Antibody mutations against an N-acetyltransferase domain-containing protein

The target sequence: MASTDEQHLAAPVPELHGDGIRLRMWDADSDADVADWLRGITDPEFQRWNTPLKPVTDLDSARESLRTKARETVEGTSVTYCVVDATSGAVLGSIGLQAIEPVLSVGRVGYWVLPEARGRRVAVRALNLASRWAHTQLRLHRLELGHALGHDASCRVAELCGYRYEGTLRGAMFASGRHDDFRDVHLHGRLATDPVPS

The starting antibody Fv, with heavy (HC) and light (LC) chains each numbered sequentially: VH: EVQLVESGGGLVQPGGSLRLSCAASGFTDDNYEIHWVRQAPGKGLEWVASIFSLRGLTYYADSVKGRFTISADTSKNTAYLQMNSLRAEDTAVYYCARDERRKLIPSNGMAYWGQGTLVTVSS VL: DIQMTQSPSSLSASVGDRVTITCRASQSIDDFVAWYQQKPGKAPKLLIYSASYLASGVPSRFSGSRSGTDFTLTISSLQPEDFATYYCQQYYGNLYTFGQGTKVEIK

Every structure and effect described here rests on a computed assessment of a predicted interface, not on measurement.

What do HC R102Y and LC D31S do together? HC Arg102, in CDR-H3, rests against target Leu9, while LC Asp31, in CDR-L1, grazes target His17. The mutant scores above the starting design and becomes the current lead. The tyrosine finds no steady partner and the serine still only grazes His17, so the contacts don't explain the gain.

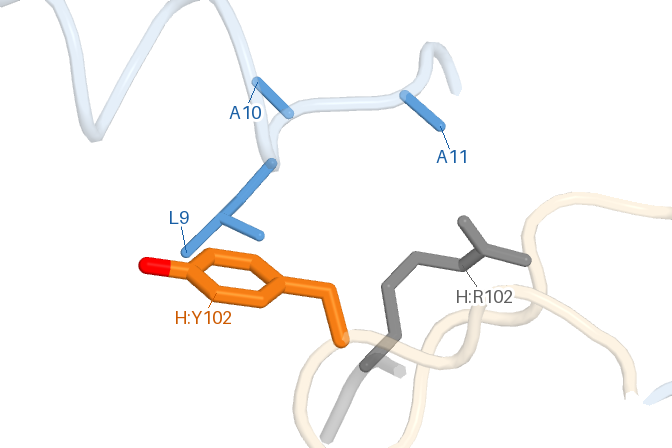
HC R102Y near target Leu9, Ala10 and Ala11, with the old side chain gray, the new one orange and target residues blue. Only one of the repeated predictions is pictured each time, with dashes for its possible hydrogen bonds; the description keeps to bonds found in a majority of the models.

How does HC N108R fare? This CDR-H3 asparagine only brushes target Pro14 and Gln137. Scoring above the current lead, the mutant replaces it. The arginine merely skims target Pro12, but HC Arg101 gains a hydrogen bond to the backbone of target Leu138, while CDR-H2 loses some packing. The benefit may come indirectly, from CDR-H3 resettling.

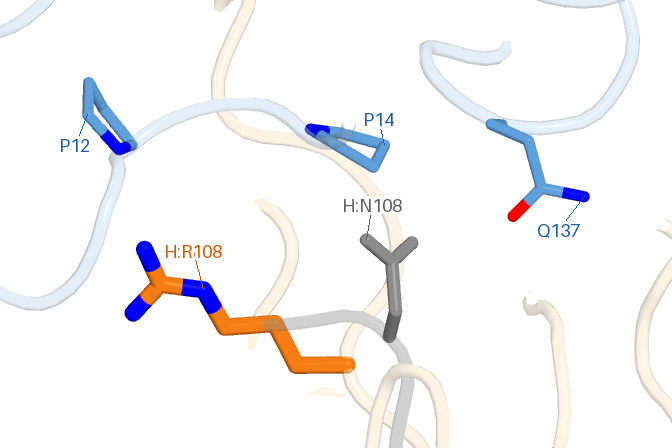
HC N108R with target Pro12, Pro14 and Gln137.

What about LC D30K? In CDR-L1, Asp30 packs against target Leu16 and His17, hydrogen-bonding to both the histidine and its backbone. The mutant scores far below the current lead and is dropped. The complex can no longer be modelled with confidence. A long, positive lysine probably cannot replace the hydrogen bonds that aspartate accepts.

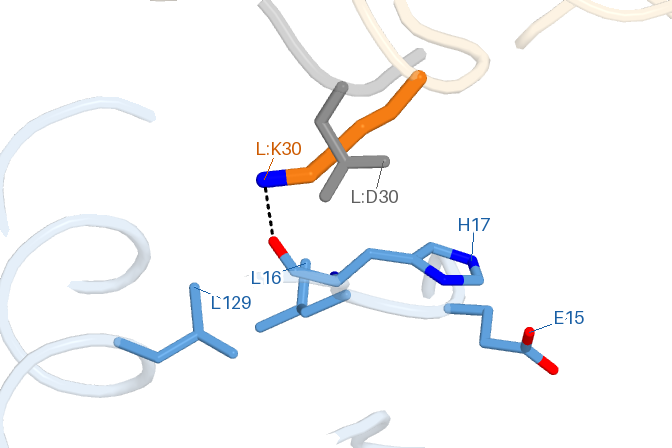
LC D30K with target Glu15, Leu16, His17 and Leu129.

What happens when HC E33D shortens an acidic side chain? Glu33, in CDR-H1, forms a salt bridge with target Arg139. This mutant scores above the current lead and takes over. Aspartate keeps the bridge and also packs against Arg139, although LC Asn94 loses its hydrogen bond there. The shorter acid may hold the arginine more snugly.

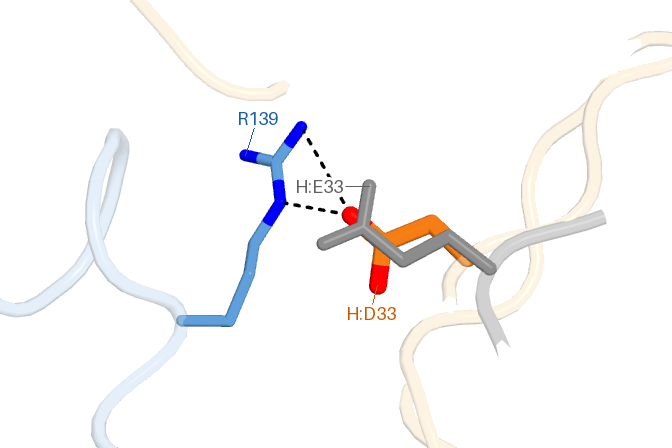
HC E33D beside target Arg139.

How does CDR-H3 respond to HC P106V and S107N? HC Pro106 lies against target Trp133, Gln137 and Leu138, and HC Ser107 shares a backbone hydrogen bond with Gln137. The pair scores above the current lead and is kept. The valine packs on target Val13, while the asparagine hardly reaches the target. HC Arg101 switches its hydrogen bond to the backbone of target Gln137, and HC Tyr102 gains one to that of target Val74. The loop seems to find a better fit, though neither mutation can be credited alone.

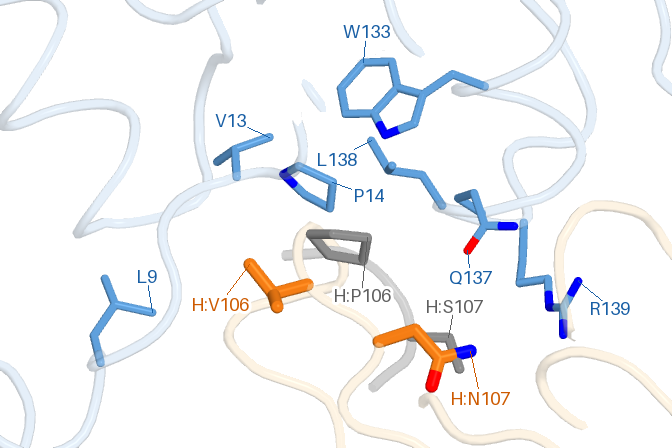
HC P106V and S107N with target Val13, Trp133, Gln137, Leu138 and neighbors.

What comes of HC D30S, HC I105L and LC L95V? Only HC Ile105, in CDR-H3, has steady contacts, with target Thr73, Gly76 and Val79; the others sit in CDR-H1 and CDR-L3. The mutant scores above the current lead, so all three carry forward. Leucine keeps those contacts and adds target Val13 and Leu138, plausibly filling a nonpolar patch more completely. The other two positions still make no lasting contact.

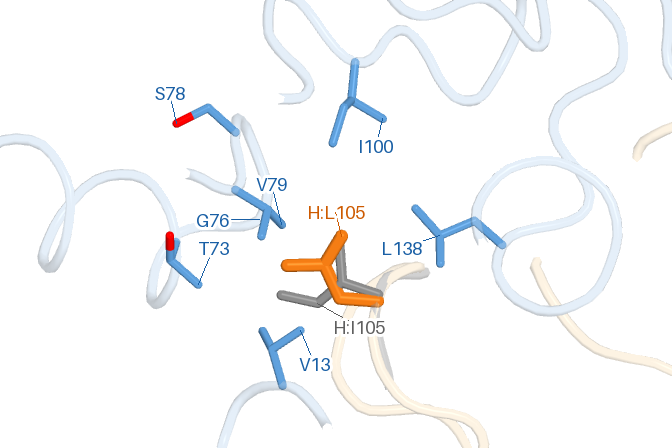
HC I105L among target Val13, Thr73, Gly76, Val79, Leu138 and neighbors.

Where does HC Y102K leave the design? The CDR-H3 tyrosine now packs on target Val74, in a helix, and hydrogen-bonds to its backbone. The result scores far below the current lead, which stays. Lysine holds no steady contact, and neighboring HC Lys103 slips off target Glu75 and Gly76. Tyrosine's ring and hydrogen bond apparently anchor this stretch of loop.

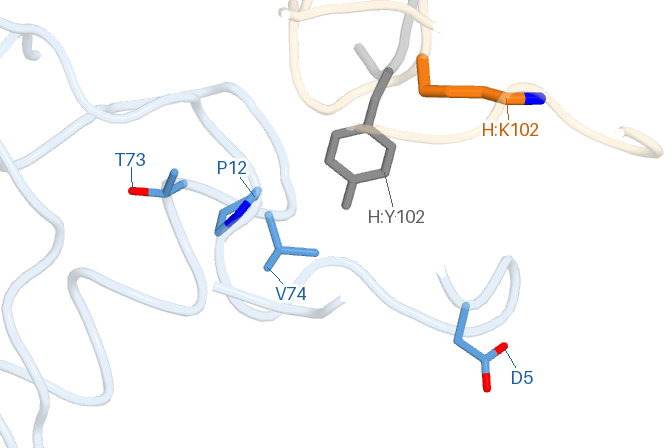
HC Y102K with target Asp5, Pro12, Thr73 and Val74.

And HC L54M, HC Y102H and LC Y96D together? HC Leu54, in CDR-H2, touches target Pro102, HC Tyr102 holds target Val74, and LC Tyr96, in CDR-L3, hydrogen-bonds to target Arg139. This mutant is set aside, scoring far below the current lead. The antibody shifts on the target, the histidine moves to Arg139, and the methionine and aspartate find no stable partners. Losing three footholds probably explains it, with the share of each unknown.

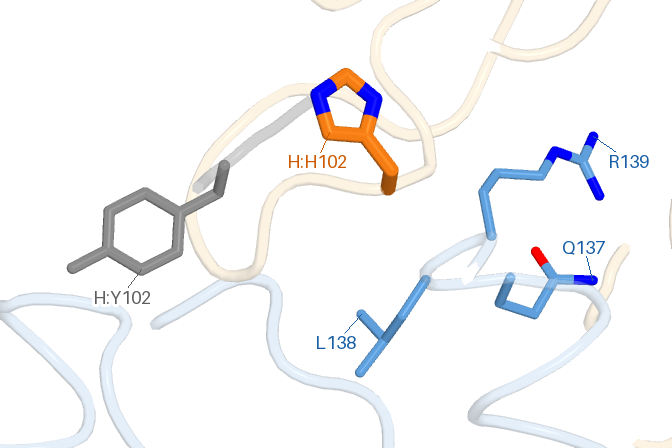
HC Y102H near target Gln137, Leu138 and Arg139, with the old binder laid onto the new pose.

What does the reversion HC L105I do? The leucine spans target Val13, Thr73, Gly76, Val79 and Leu138. The mutant scores below the current lead, so leucine remains. Isoleucine keeps all of these except Val13, perhaps because it branches closer to the backbone. This suggests that leucine contributed to the earlier triple mutant's gain.

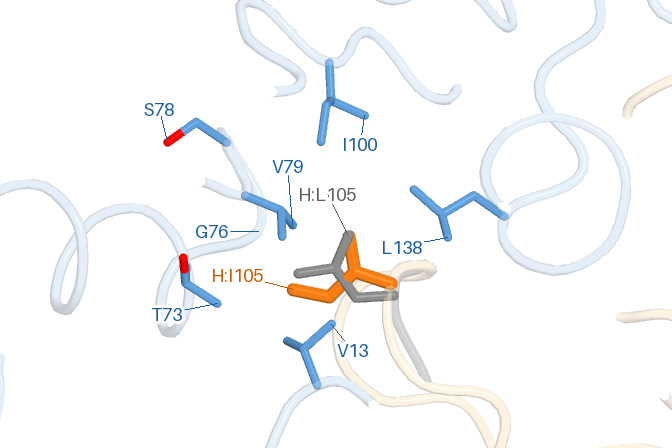
HC L105I among target Val13, Thr73, Gly76, Val79, Leu138 and neighbors.

How do LC D30W and Y96F compare? LC Asp30 hydrogen-bonds to target His17, and LC Tyr96 to target Arg139. Together they score below the current lead and are not kept. Tryptophan retains the backbone bond and adds packing on target Trp133, but loses the other bond to His17. Phenylalanine, lacking a hydroxyl, just brushes Arg139. Either lost hydrogen bond could be responsible.

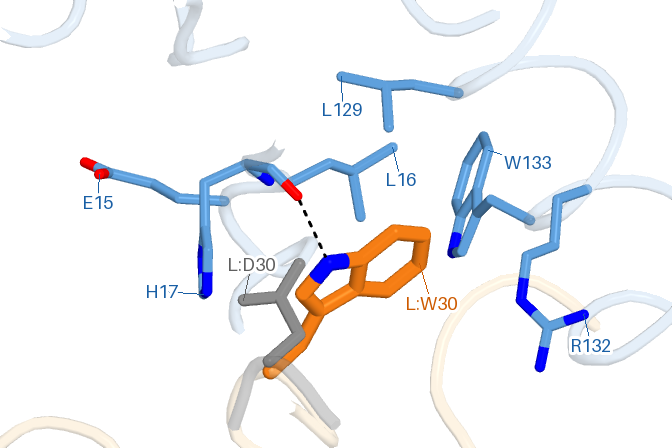
LC D30W with target Leu16, His17, Trp133 and neighbors.

What follows from HC K103R, HC L105A and LC Y96R? In CDR-H3, Lys103 lies along target Glu75 and Gly76 and Leu105 covers the nonpolar patch; LC Tyr96 bonds to target Arg139. The mutant scores far below the current lead and is discarded. HC Arg103 moves to target Pro12, the alanine touches only target Leu138, and LC Arg96 puts a positive charge beside Arg139. Lost packing and repulsion may both contribute.

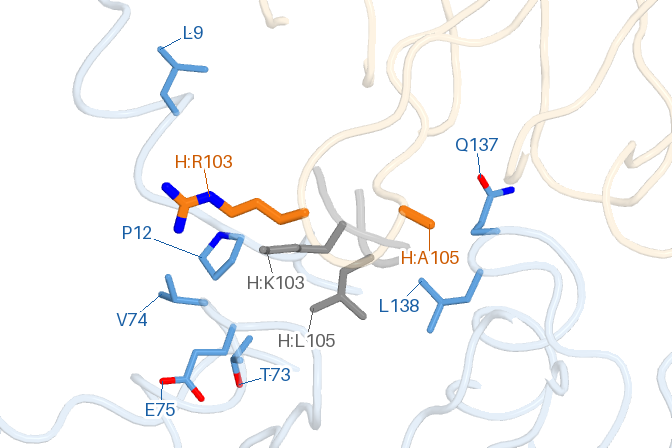
HC L105A and K103R with target Pro12, Glu75, Leu138 and neighbors.

What does HC L105A do by itself? Leucine here links target Val13 and Leu138 with Thr73, Gly76 and Val79. The mutant scores far below the current lead, which stands. Alanine reaches only target Val13 and Trp133, and HC Tyr102 and Lys103 lose hold of target Val74 and Glu75. A methyl group seems too small to seat the loop, which could account for much of the previous mutant's drop.

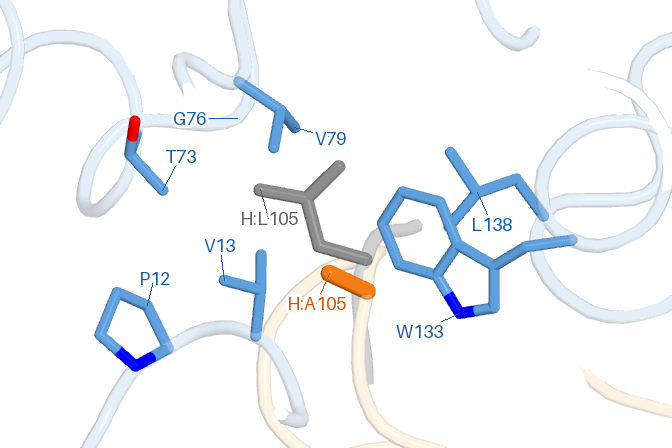
HC L105A with target Val13, Val79, Trp133, Leu138 and neighbors.

What about HC D33L with LC Y53A and L54Y? HC Asp33 makes the salt bridge to target Arg139. In CDR-L2, Tyr53 rests on target Ala11 and Leu54 has no steady contact. The combination scores far below the current lead and is dropped. HC Leu33 touches Arg139 but cannot pair with its charge, the alanine loses Ala11, and LC Tyr54 meets target His8. The missing salt bridge is a likely cause, though it is not tested alone.

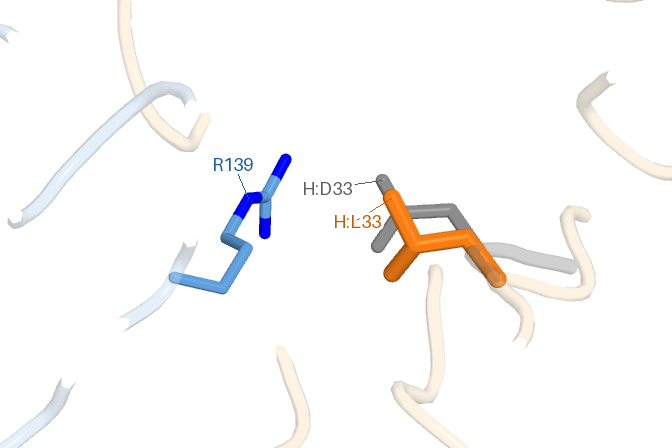
HC D33L beside target Arg139.

How do HC L54M, LC Y53F and LC Y96P fare? The original residues contact target Pro102, Ala11 and Arg139, respectively. The current lead is unchanged, as this mutant scores below it. None of the replacements keeps a steady contact, so the cost may be spread among them.

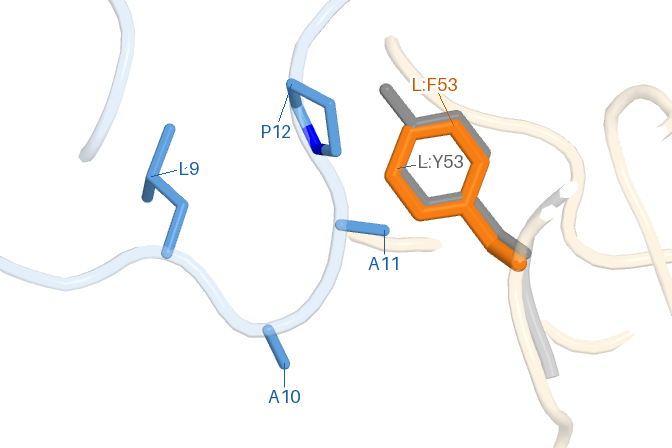
LC Y53F with target Leu9, Ala10, Ala11 and Pro12.

What is the effect of HC F52P? This CDR-H2 phenylalanine packs against target Arg139. The mutant scores below the current lead and is not adopted. Proline makes no lasting contact. It lacks an aromatic face to lay against arginine and may also strain the loop.

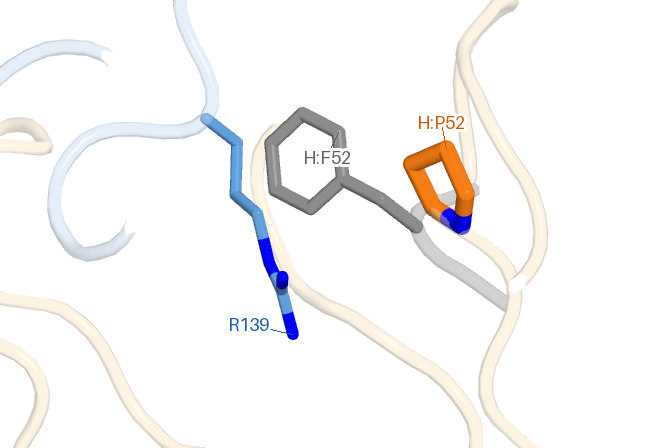
HC F52P beside target Arg139.

The best design overall carries HC D30S, E33D, R102Y, I105L, P106V, S107N and N108R, with LC D31S and L95V. It scores far above the start, and its interface is predicted with confidence.

Its sequence: VH: EVQLVESGGGLVQPGGSLRLSCAASGFTDSNYDIHWVRQAPGKGLEWVASIFSLRGLTYYADSVKGRFTISADTSKNTAYLQMNSLRAEDTAVYYCARDERYKLLVNRGMAYWGQGTLVTVSS VL: DIQMTQSPSSLSASVGDRVTITCRASQSIDSFVAWYQQKPGKAPKLLIYSASYLASGVPSRFSGSRSGTDFTLTISSLQPEDFATYYCQQYYGNVYTFGQGTKVEIK

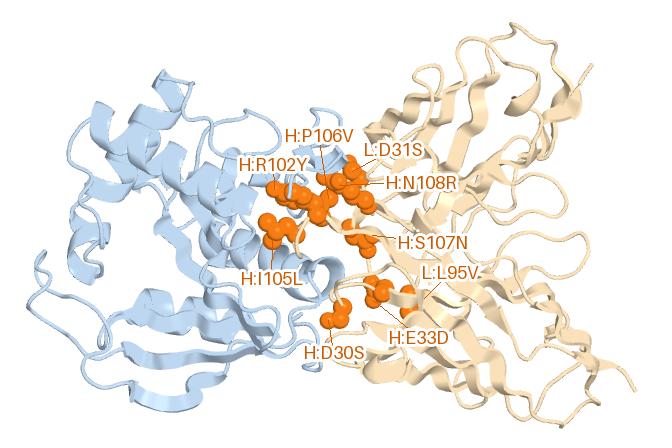
The final complex, with the target pale blue, the binder pale orange and side chains that differ from the start as orange spheres.

What, then, does this target want? The predictions favor surrounding target Arg139 with a short acid at HC 33, an aromatic ring at HC 52 and a hydrogen-bonding tyrosine at LC 96, although that tyrosine is only ever changed alongside other residues. In CDR-H3, they favor leucine at HC 105 for the patch around target Val13, Val79 and Leu138, and tyrosine at HC 102 against target Val74. Aspartate at LC 30 suits target His17, while LC Phe32, Tyr91 and Tyr92, never varied, contact target Gln137.

The predictions argue against lysine at LC 30 or HC 102, alanine or isoleucine at HC 105, and proline at HC 52. Less certainly, they also discourage removing the acid beside target Arg139 or placing another positive charge there through LC 96.